A methionine in a loop of the bacterial 50S ribosomal protein L29 sits among nonpolar side chains, beside a helical surface that also carries polar and charged groups. This site is the target for a helical minibinder of 81 residues.

Target sequence: MTKKMTELTGAEVNKGVQASESGGTMITGAGIDFYKLLTIRQALQLQMVGMRMSSRLPQGTTLARRHLGLKGNKESLLRQVQELIDRIQAERAADAAERAADAD

Starting binder sequence: RSFIEAFLEFLEENSEEILNFYKKIPKSPKAQKIMKKAAKLAIEEAEEIAEEEGEEEDEDEVFFYSFGFLNILLLSYFSSS

Modelled complex:
């Protein structure tokens, strides 16, 4: 069993999404996990308005349950995913501010 | 590199505009038509990327790629309309 994406921290995401000195962005597993989290939110948002990308692809509720281990109906799942994103983004901002202060 | 890196940066910068478009879909036949066309193209591109990355059997990974392309296509449409 792999680690749950719900335990992802903003500091881990920042480490997984770092600009390289050569001009690229380095993405590691935590950055990829955050990308998937954002994508699941979009899938849930689309499901809430009654649309699917395709009848052959999973819906946002399926992805949230499968990849995040969350439970609930689509409204509850969207709320939980948004709360995770909000928490992670706040942690990313705090981490970035701390790193900037330490460099000074 | 990769498609995922570009999508993550792009999504963070443009998520509000995309969300506002999604809110229009239930009330706008034009938005519904745009969404259907963009979704079809995004899935086609995602299937090509998944095959290139050796992930074509993983429908969840195809799905994750698809939303990246969808966002790019929708924002390109917004800028052209």
């Amino acid at each position: 069993m792999t680690k749950k994406m719900t335990e992802l921290t903003g500091a881990e995401v920042n480490k997984g999404v770092q600009a390289s000195e050569s001009g690229g962005t380095m993405i590691t597993g935590a950055g990829i996990d955050f990308y998937k989290l954002l994508t699941i939110r979009q899938a849930l948002q689309l499901q809430m308005v009654g649309m699917r990308m395709s009848s052959r692809l999973p819906q946002g509720t399926t992805l949230a349950r499968r990849h995040l281990g969350l439970k609930g109906n689509k409204e509850s799942l969207l709320r939980q995913v948004q709360e995770l994103i909000d928490r992670i983004q706040a942690e990313r901002a705090a981490d970035a501010a701390e790193r900037a202060a330490d460099a000074d | 590199r990769s498609f995922i890196e570009a999508f993550l940066e792009f999504l963070e910068e443009n998520s509000e505009e995309i969300l506002n478009f999604y809110k229009k879909i239930p009330k706008s036949p034009k938005a519904q038509k745009i969404m259907k066309k963009a979704a079809k193209l995004a899935i086609e591109e995602a299937e090509e990327i998944a095959e290139e990355e050796g992930e074509e059997e993983d429908e969840d990974e195809v799905f994750f790629y698809s939303f990246g392309f969808l966002n790019i296509l929708l924002l390109s449409y917004f800028s052209s309309s």

All structures and outcomes described here are computed predictions, not laboratory measurements. At the start, the binder's second and third helices meet the loop methionine, Met53, while its first helix runs past target Tyr35, Leu38 and Leu46. Each design mutates the running best, initially the starting binder, and its mutations are carried forward only where stated.

## Design 1: F67M

Binder Phe67, in the third helix, lies against target Thr39, Gln42, Ala43, Leu46 and Met53. Against the target, the F67M form is predicted to perform better than the starting binder, and it becomes the running best. Methionine retains the contacts with Thr39, Gln42 and Met53, and the backbone of binder Gly68 gains a hydrogen bond to target Tyr35. A flexible side chain may let the helix settle more comfortably than a rigid ring does.

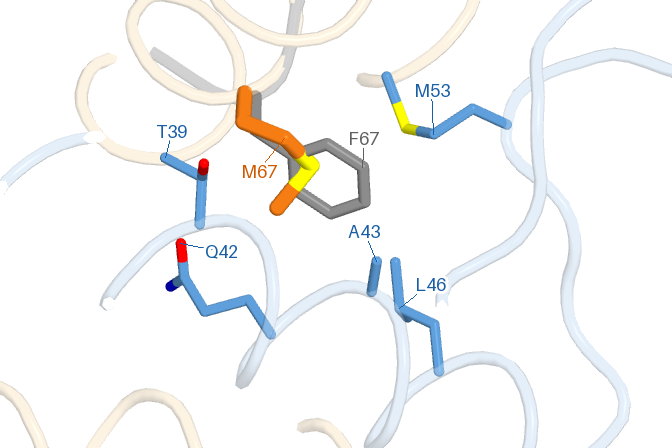
F67M beside target Thr39, Gln42, Ala43, Leu46 and Met53, with the old side chain gray, the new one orange and target residues blue. Each close-up shows one of several predicted models, with close polar atoms joined by dashes; the description keeps to bonds found in a majority of the models.

## Design 2: A39S and G68A

Binder Ala39, in the second helix, touches target Met53, while Gly68 makes the backbone bond to target Tyr35. Taken as a whole, the A39S/G68A variant is expected to bind less tightly than the running best. Both contacts persist, but binder Met67 loses Met53. A hydroxyl may suit this nonpolar patch poorly, or the added methyl group may nudge the third helix.

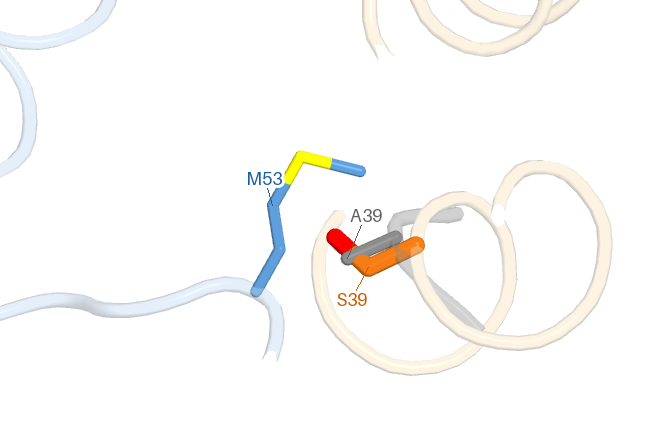
A39S beside target Met53.

## Design 3: Y22Q and K23L

In the binder's first helix, Tyr22 rests on target Gln45 and Leu46, whereas Lys23 has no lasting partner on the target. The Y22Q/K23L variant is modelled as a far worse binder than the running best. The binder shifts position, with Gln22 meeting target Arg41 and Leu23 meeting target Gln42 and Leu46. The new leucine may encourage a less favorable alignment, although its effect is not isolated.

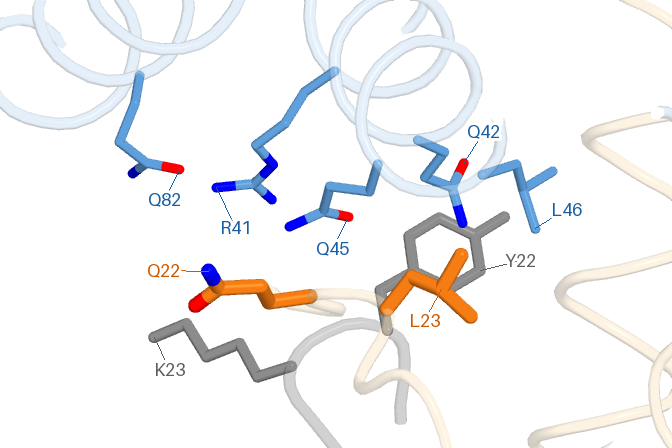
Y22Q and K23L, with the old binder superimposed on the new pose, near target Arg41, Gln42, Gln45 and Leu46.

## Design 4: E61Q and M67F

Binder Glu61 forms a salt bridge with target Lys36, and binder Met67 touches target Thr39, Gln42 and Met53. Together, E61Q and M67F weaken predicted affinity. Neutral Gln61 only grazes Lys36, while the restored phenylalanine adds target Ala43. The result agrees with the earlier preference for methionine, and the lost charge pair may add to the cost.

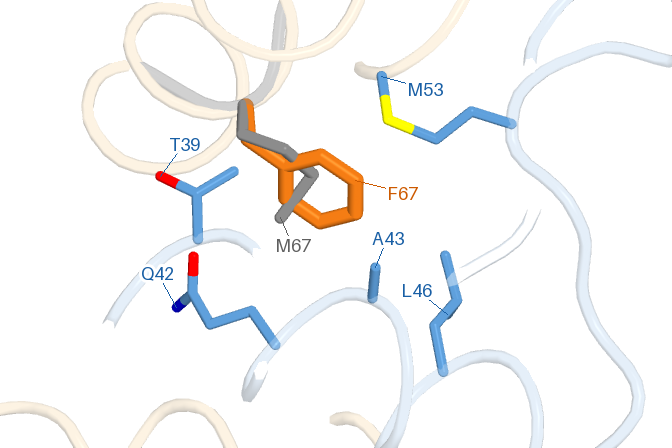
M67F among target Thr39, Gln42, Ala43, Leu46 and Met53.

## Design 5: Y22L and I43T

Binder Tyr22 contacts target Gln45 and Leu46, and Ile43, in the binder's second helix, spans target Met53 and Leu57. The Y22L/I43T form is predicted to perform worse than the running best. Leucine keeps both of the tyrosine's partners, but threonine scarcely reaches target Met53, Ser54 and Leu57. Thinner nonpolar cover over the loop is a plausible cause.

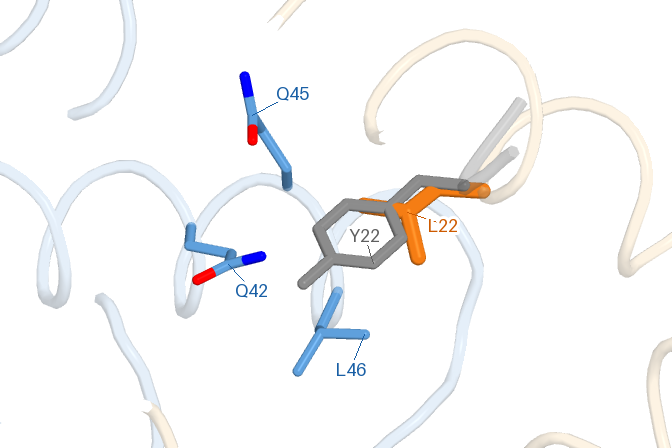
Y22L beside target Gln42, Gln45 and Leu46.

## Design 6: A39V and F63H

Binder Ala39 touches target Met53, and Phe63, in the binder's third helix, nestles among target Ala43, Leu57, Pro58 and Leu63. The A39V/F63H variant is expected to bind less tightly than the running best. Valine keeps Met53; histidine trades Ala43 for Met53 and hydrogen-bonds to the Pro58 backbone. Binder Gly68 loses its bond to target Tyr35. The new bond may not repay the burial of a polar ring, and valine may crowd its neighbors.

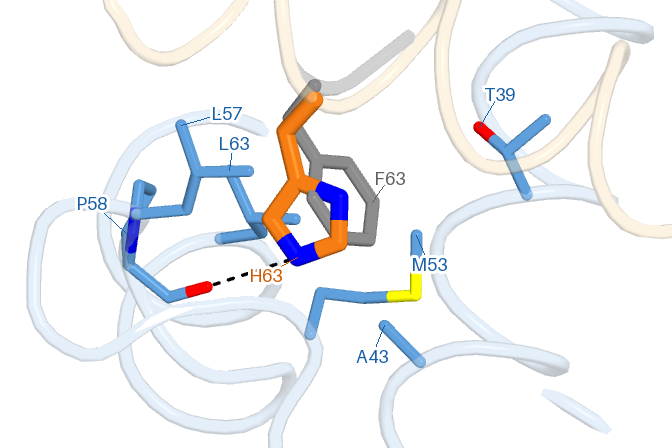
F63H among target Ala43, Met53, Leu57, Pro58 and Leu63.

## Design 7: F7M and Y22I

Two rings in the binder's first helix are replaced: Phe7, on target Tyr35, and Tyr22, on target Gln45 and Leu46. The F7M/Y22I variant is modelled as about as good a binder as the running best, which stays in place. Both replacements keep those partners, and isoleucine adds target Val49. Neither position appears to require an aromatic ring.

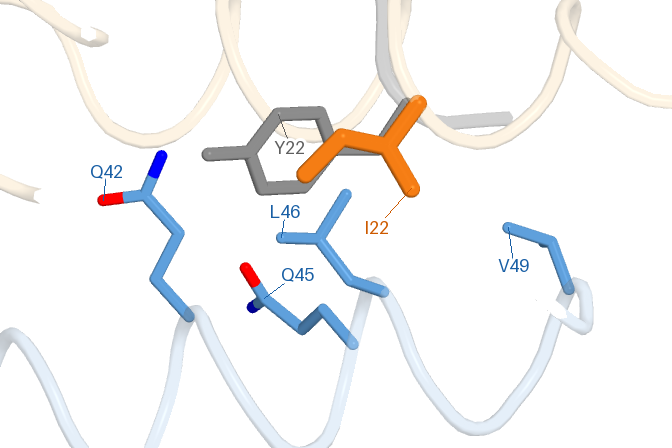
Y22I beside target Gln42, Gln45, Leu46 and Val49.

## Design 8: R1Q and M35F

Arg1, at the binder's amino terminus, makes no consistent target contact, while Met35, in its second helix, touches target Leu46 and Met51. Together, R1Q and M35F improve predicted affinity, and both are carried forward. Gln1 reaches target Met26, and Phe35 adds target Arg52 and Met53 to the earlier partners. The broad ring plausibly covers the loop more fully, though either mutation could supply the gain.

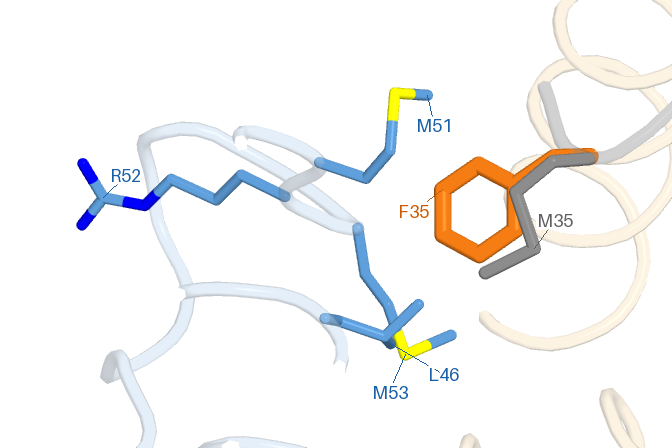
M35F beside target Leu46, Met51, Arg52 and Met53.

## Design 9: P26A

Pro26, late in the binder's first helix, rests on target Val49. Against the target, the P26A form is predicted to perform worse than the running best. Alanine keeps Val49 and adds target Met51, but binder Phe35 loses target Arg52, and binder Glu5 loses target Ser20. The local contacts do not explain the decline; proline's rigidity may help position the helices.

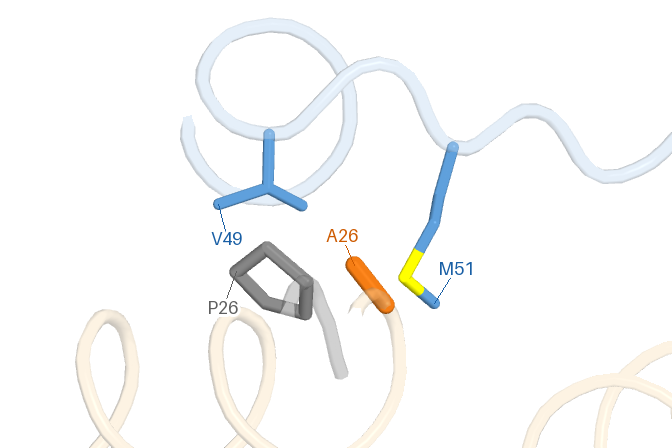
P26A beside target Val49 and Met51.

## Design 10: I18G and L70V

Ile18, in the binder's first helix, only brushes target Gln42, and Leu70, in its third, lies on target Met53. The I18G/L70V variant is expected to bind far less tightly than the running best. Glycine has no stable target contact, while valine still reaches Met53. These small changes hardly account for so large a loss. Both replacements are smaller and less suited to helices, so the binder's own fold may suffer.

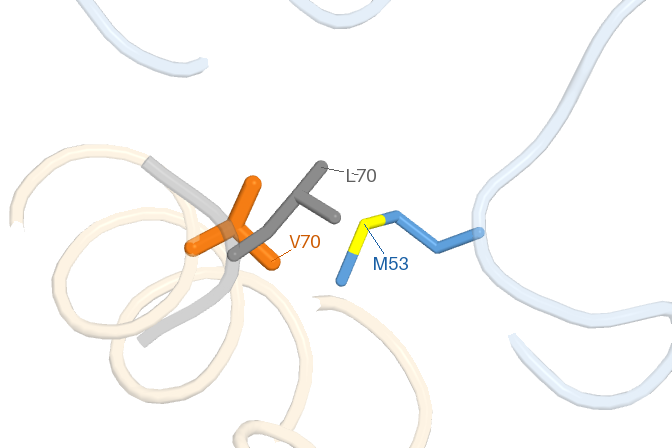
L70V beside target Met53.

## Design 11: I43L and D60L

Binder Ile43 covers target Met53 and Leu57. Asp60, in the binder's third helix, touches target Leu63, forms a salt bridge with Arg66 and hydrogen-bonds to His67. The I43L/D60L variant is modelled as a far worse binder than the running best. Leu43 loses Met53, and Leu60 lies against target Lys36, Ile40 and His67 without either polar bond. Removing a well-paired carboxylate probably hurts, perhaps compounded by looser packing on the loop.

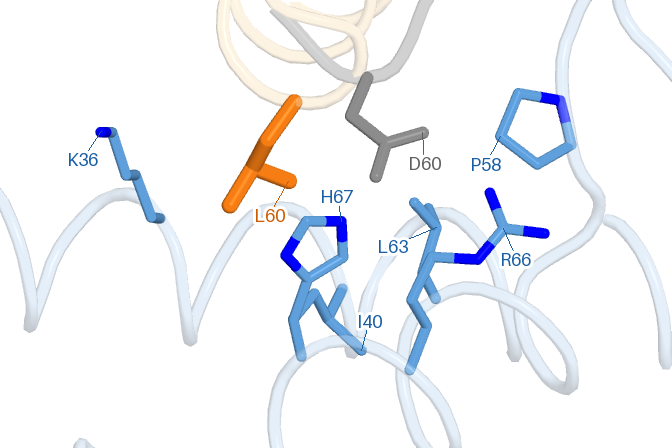
D60L among target Lys36, Ile40, Leu63, Arg66 and His67.

## Design 12: E5A and E12R

In the binder's first helix, Glu5 hydrogen-bonds to target Ser20 and touches target Ile27, while Glu12 pairs with target Arg92. Together, E5A and E12R weaken predicted affinity. Alanine touches only target Thr25, and Arg12 finds no lasting partner. The cost likely reflects the missing polar bonds, possibly with repulsion between the two arginines.

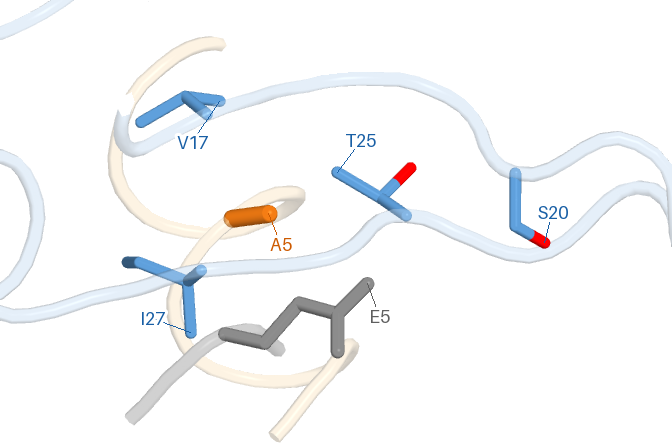
E5A near target Val17, Ser20, Thr25 and Ile27.

## Design 13: I25R

Ile25, in the binder's first helix, sits against target Met51. The I25R form is predicted to perform worse than the running best. Arginine makes no sustained target contact. Binder Tyr22 and Gln32 now touch Met51, but Tyr22 loses a hydrogen bond it had acquired to target Gln42. A long, charged side chain seems a poor substitute for isoleucine against methionine.

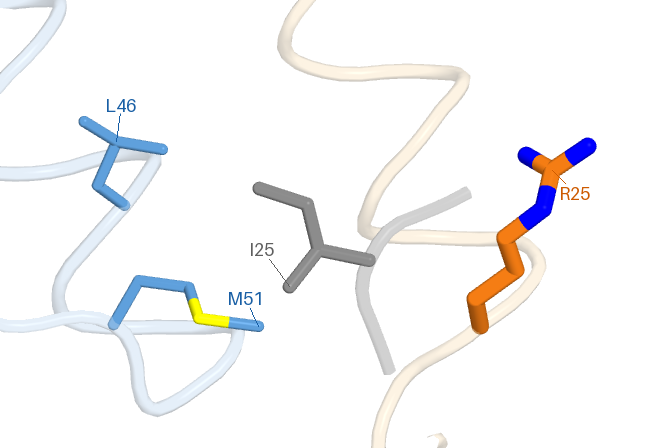
I25R near target Leu46 and Met51.

## Design 14: E59K

Glu59, in the binder's third helix, touches target Pro58 and forms a salt bridge with target Arg66. Taken alone, the E59K variant is expected to bind about as tightly as the running best, and it is not adopted. Lysine lies against target Leu57 instead. The bridge appears dispensable, perhaps because binder Asp60 also engages Arg66.

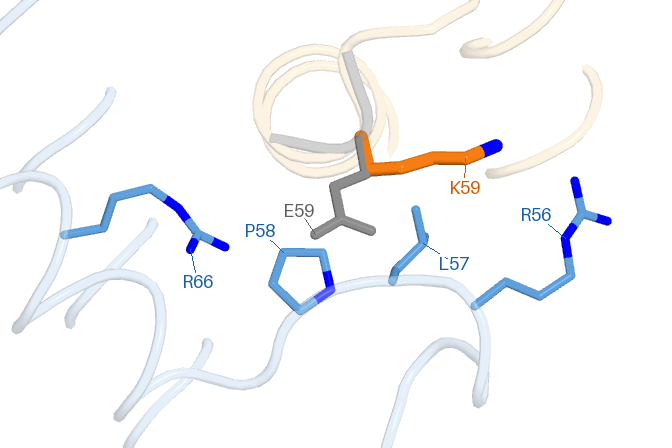
E59K near target Arg56, Leu57, Pro58 and Arg66.

## Design 15: Y22T and F63W

Binder Tyr22 hydrogen-bonds to target Gln42 and touches Gln45 and Leu46; binder Phe63 contacts target Ala43, Met53, Leu57, Pro58 and Leu63. The Y22T/F63W variant is modelled as a worse binder than the running best. Threonine keeps Gln45 and Leu46 but loses Gln42, while tryptophan has the same partners as phenylalanine. The lost bond, or crowding by the larger ring, could be responsible.

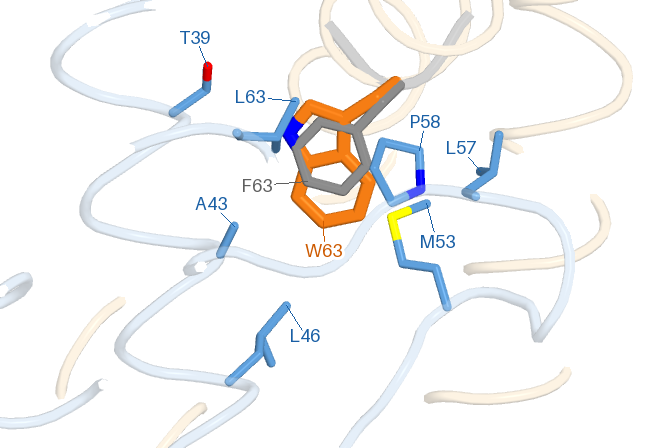
F63W among target Ala43, Met53, Leu57, Pro58 and Leu63.

## Design 16: L8F and I43W

Binder Leu8, in the first helix, lies on target Phe34 and Tyr35, and binder Ile43 on target Met53 and Leu57. Together, L8F and I43W weaken predicted affinity. Phe8 adds target Val17 and Ile27, while Trp43 exchanges Met53 for target Arg56. Binder Glu5 also moves from target Ser20 to the Ile27 backbone. The added bulk may displace useful contacts even as it creates others.

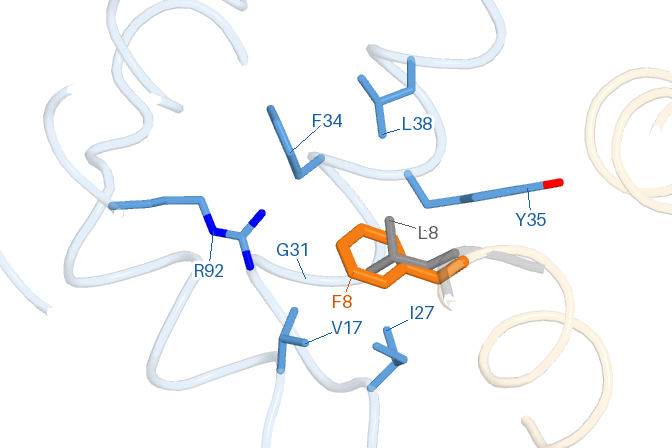
L8F among target Val17, Ile27, Phe34 and Tyr35.

## Design 17: L11N and F35M

Binder Leu11, in the first helix, touches target Leu38 and Gln42, and binder Phe35 covers target Leu46, Met51, Arg52 and Met53. The L11N/F35M form is predicted to perform worse than the running best. Asparagine keeps Leu38 and hydrogen-bonds to target Arg41, while methionine gives up Arg52 and Met53. This fits a benefit from the ring at binder position 35, although a polar residue at 11 may also cost something.

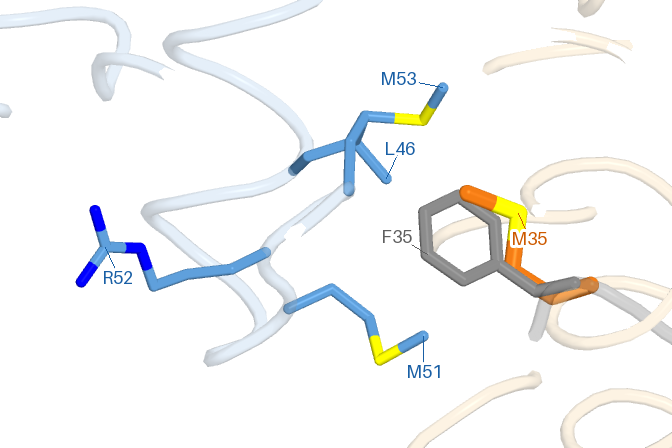
F35M beside target Leu46, Met51, Arg52 and Met53.

## Design 18: Y22Q and L74I

Binder Tyr22 bonds to target Gln42 and rests on Gln45 and Leu46, whereas Leu74, in the binder's third helix, has no regular target contact. The Y22Q/L74I variant is expected to bind more tightly than the running best, and it takes that place. Glutamine keeps the Gln42 bond and the Leu46 contact, and Ile74 gains no partner, so the contacts do not explain the improvement. Since Y22Q also appears in design 3, the loss there may owe more to K23L, though the surrounding sequence differs.

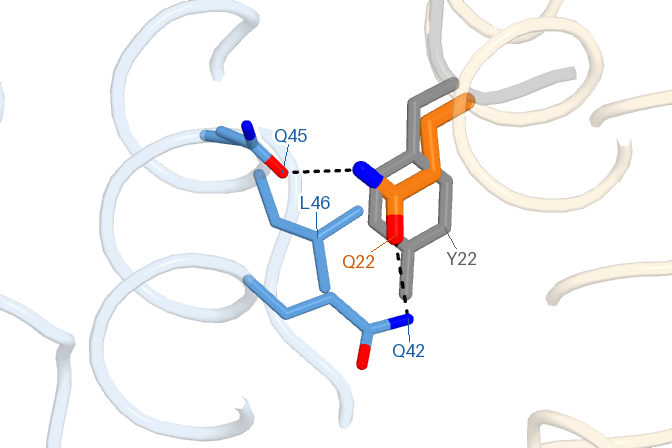
Y22Q beside target Gln42, Gln45 and Leu46.

## Design 19: A39S and G68A

In the new running best, binder Ala39 still touches target Met53, and the backbone of binder Gly68 still bonds to target Tyr35. The A39S/G68A variant is modelled as a far worse binder. Both contacts survive, and Ala68 now also presses against Tyr35, but binder Glu47 loses its salt bridge with target Arg56. The pair is unfavorable in both backgrounds, suggesting little tolerance for polarity at 39, bulk at 68, or both.

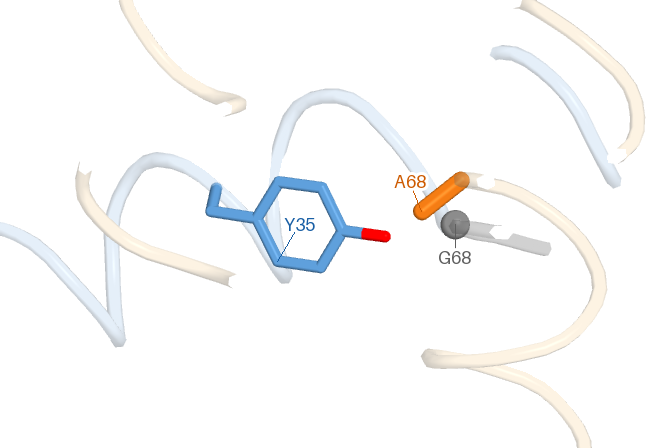
G68A beside target Tyr35.

## The overall best

Design 18 is the overall best, carrying R1Q, Y22Q, M35F, F67M and L74I. It is predicted to bind far better than the starting binder, and its interface is modelled with confidence.

Final binder sequence: QSFIEAFLEFLEENSEEILNFQKKIPKSPKAQKIFKKAAKLAIEEAEEIAEEEGEEEDEDEVFFYSMGFLNILILSYFSSS

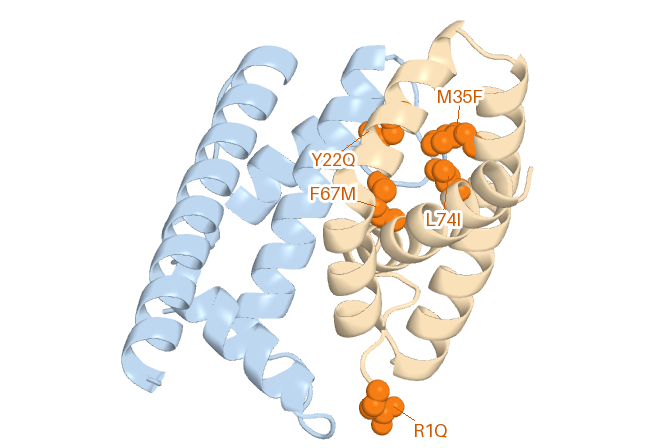
The whole final complex, with the target pale blue, the binder pale orange and side chains that differ from the start as orange spheres.

The predictions favor close nonpolar cover of the target loop from Met51 to Pro58, supplied by binder Ile25, Phe35, Ala39, Ile43, Phe63 and Leu70. Single mutations give the clearest guidance: methionine over phenylalanine at binder position 67, proline over alanine at 26, and isoleucine over arginine at 25. Around target Tyr35, the favored design places nonpolar side chains at binder positions 4, 7, 8 and 11, with glycine at 68.

Polar partners complete the interface. Binder Asp60 meets target Arg66 and His67, while binder Glu5, Glu12, Glu47 and Glu61 meet target Ser20, Arg92, Arg56 and Lys36, respectively. Binder Gln22 bonds to target Gln42, though positions 7, 22 and 59 allow some variety.

The predictions disfavor designs with more polar residues at binder positions 11, 39, 43 or 63, larger rings at 8, 43 or 63, smaller residues at 18 and 70, or no acid at 60. These cautions come from paired mutations, so each is tentative. Overall, the favored binder offers snug nonpolar side chains around target Met53 and Tyr35, and acidic partners for the basic residues nearby.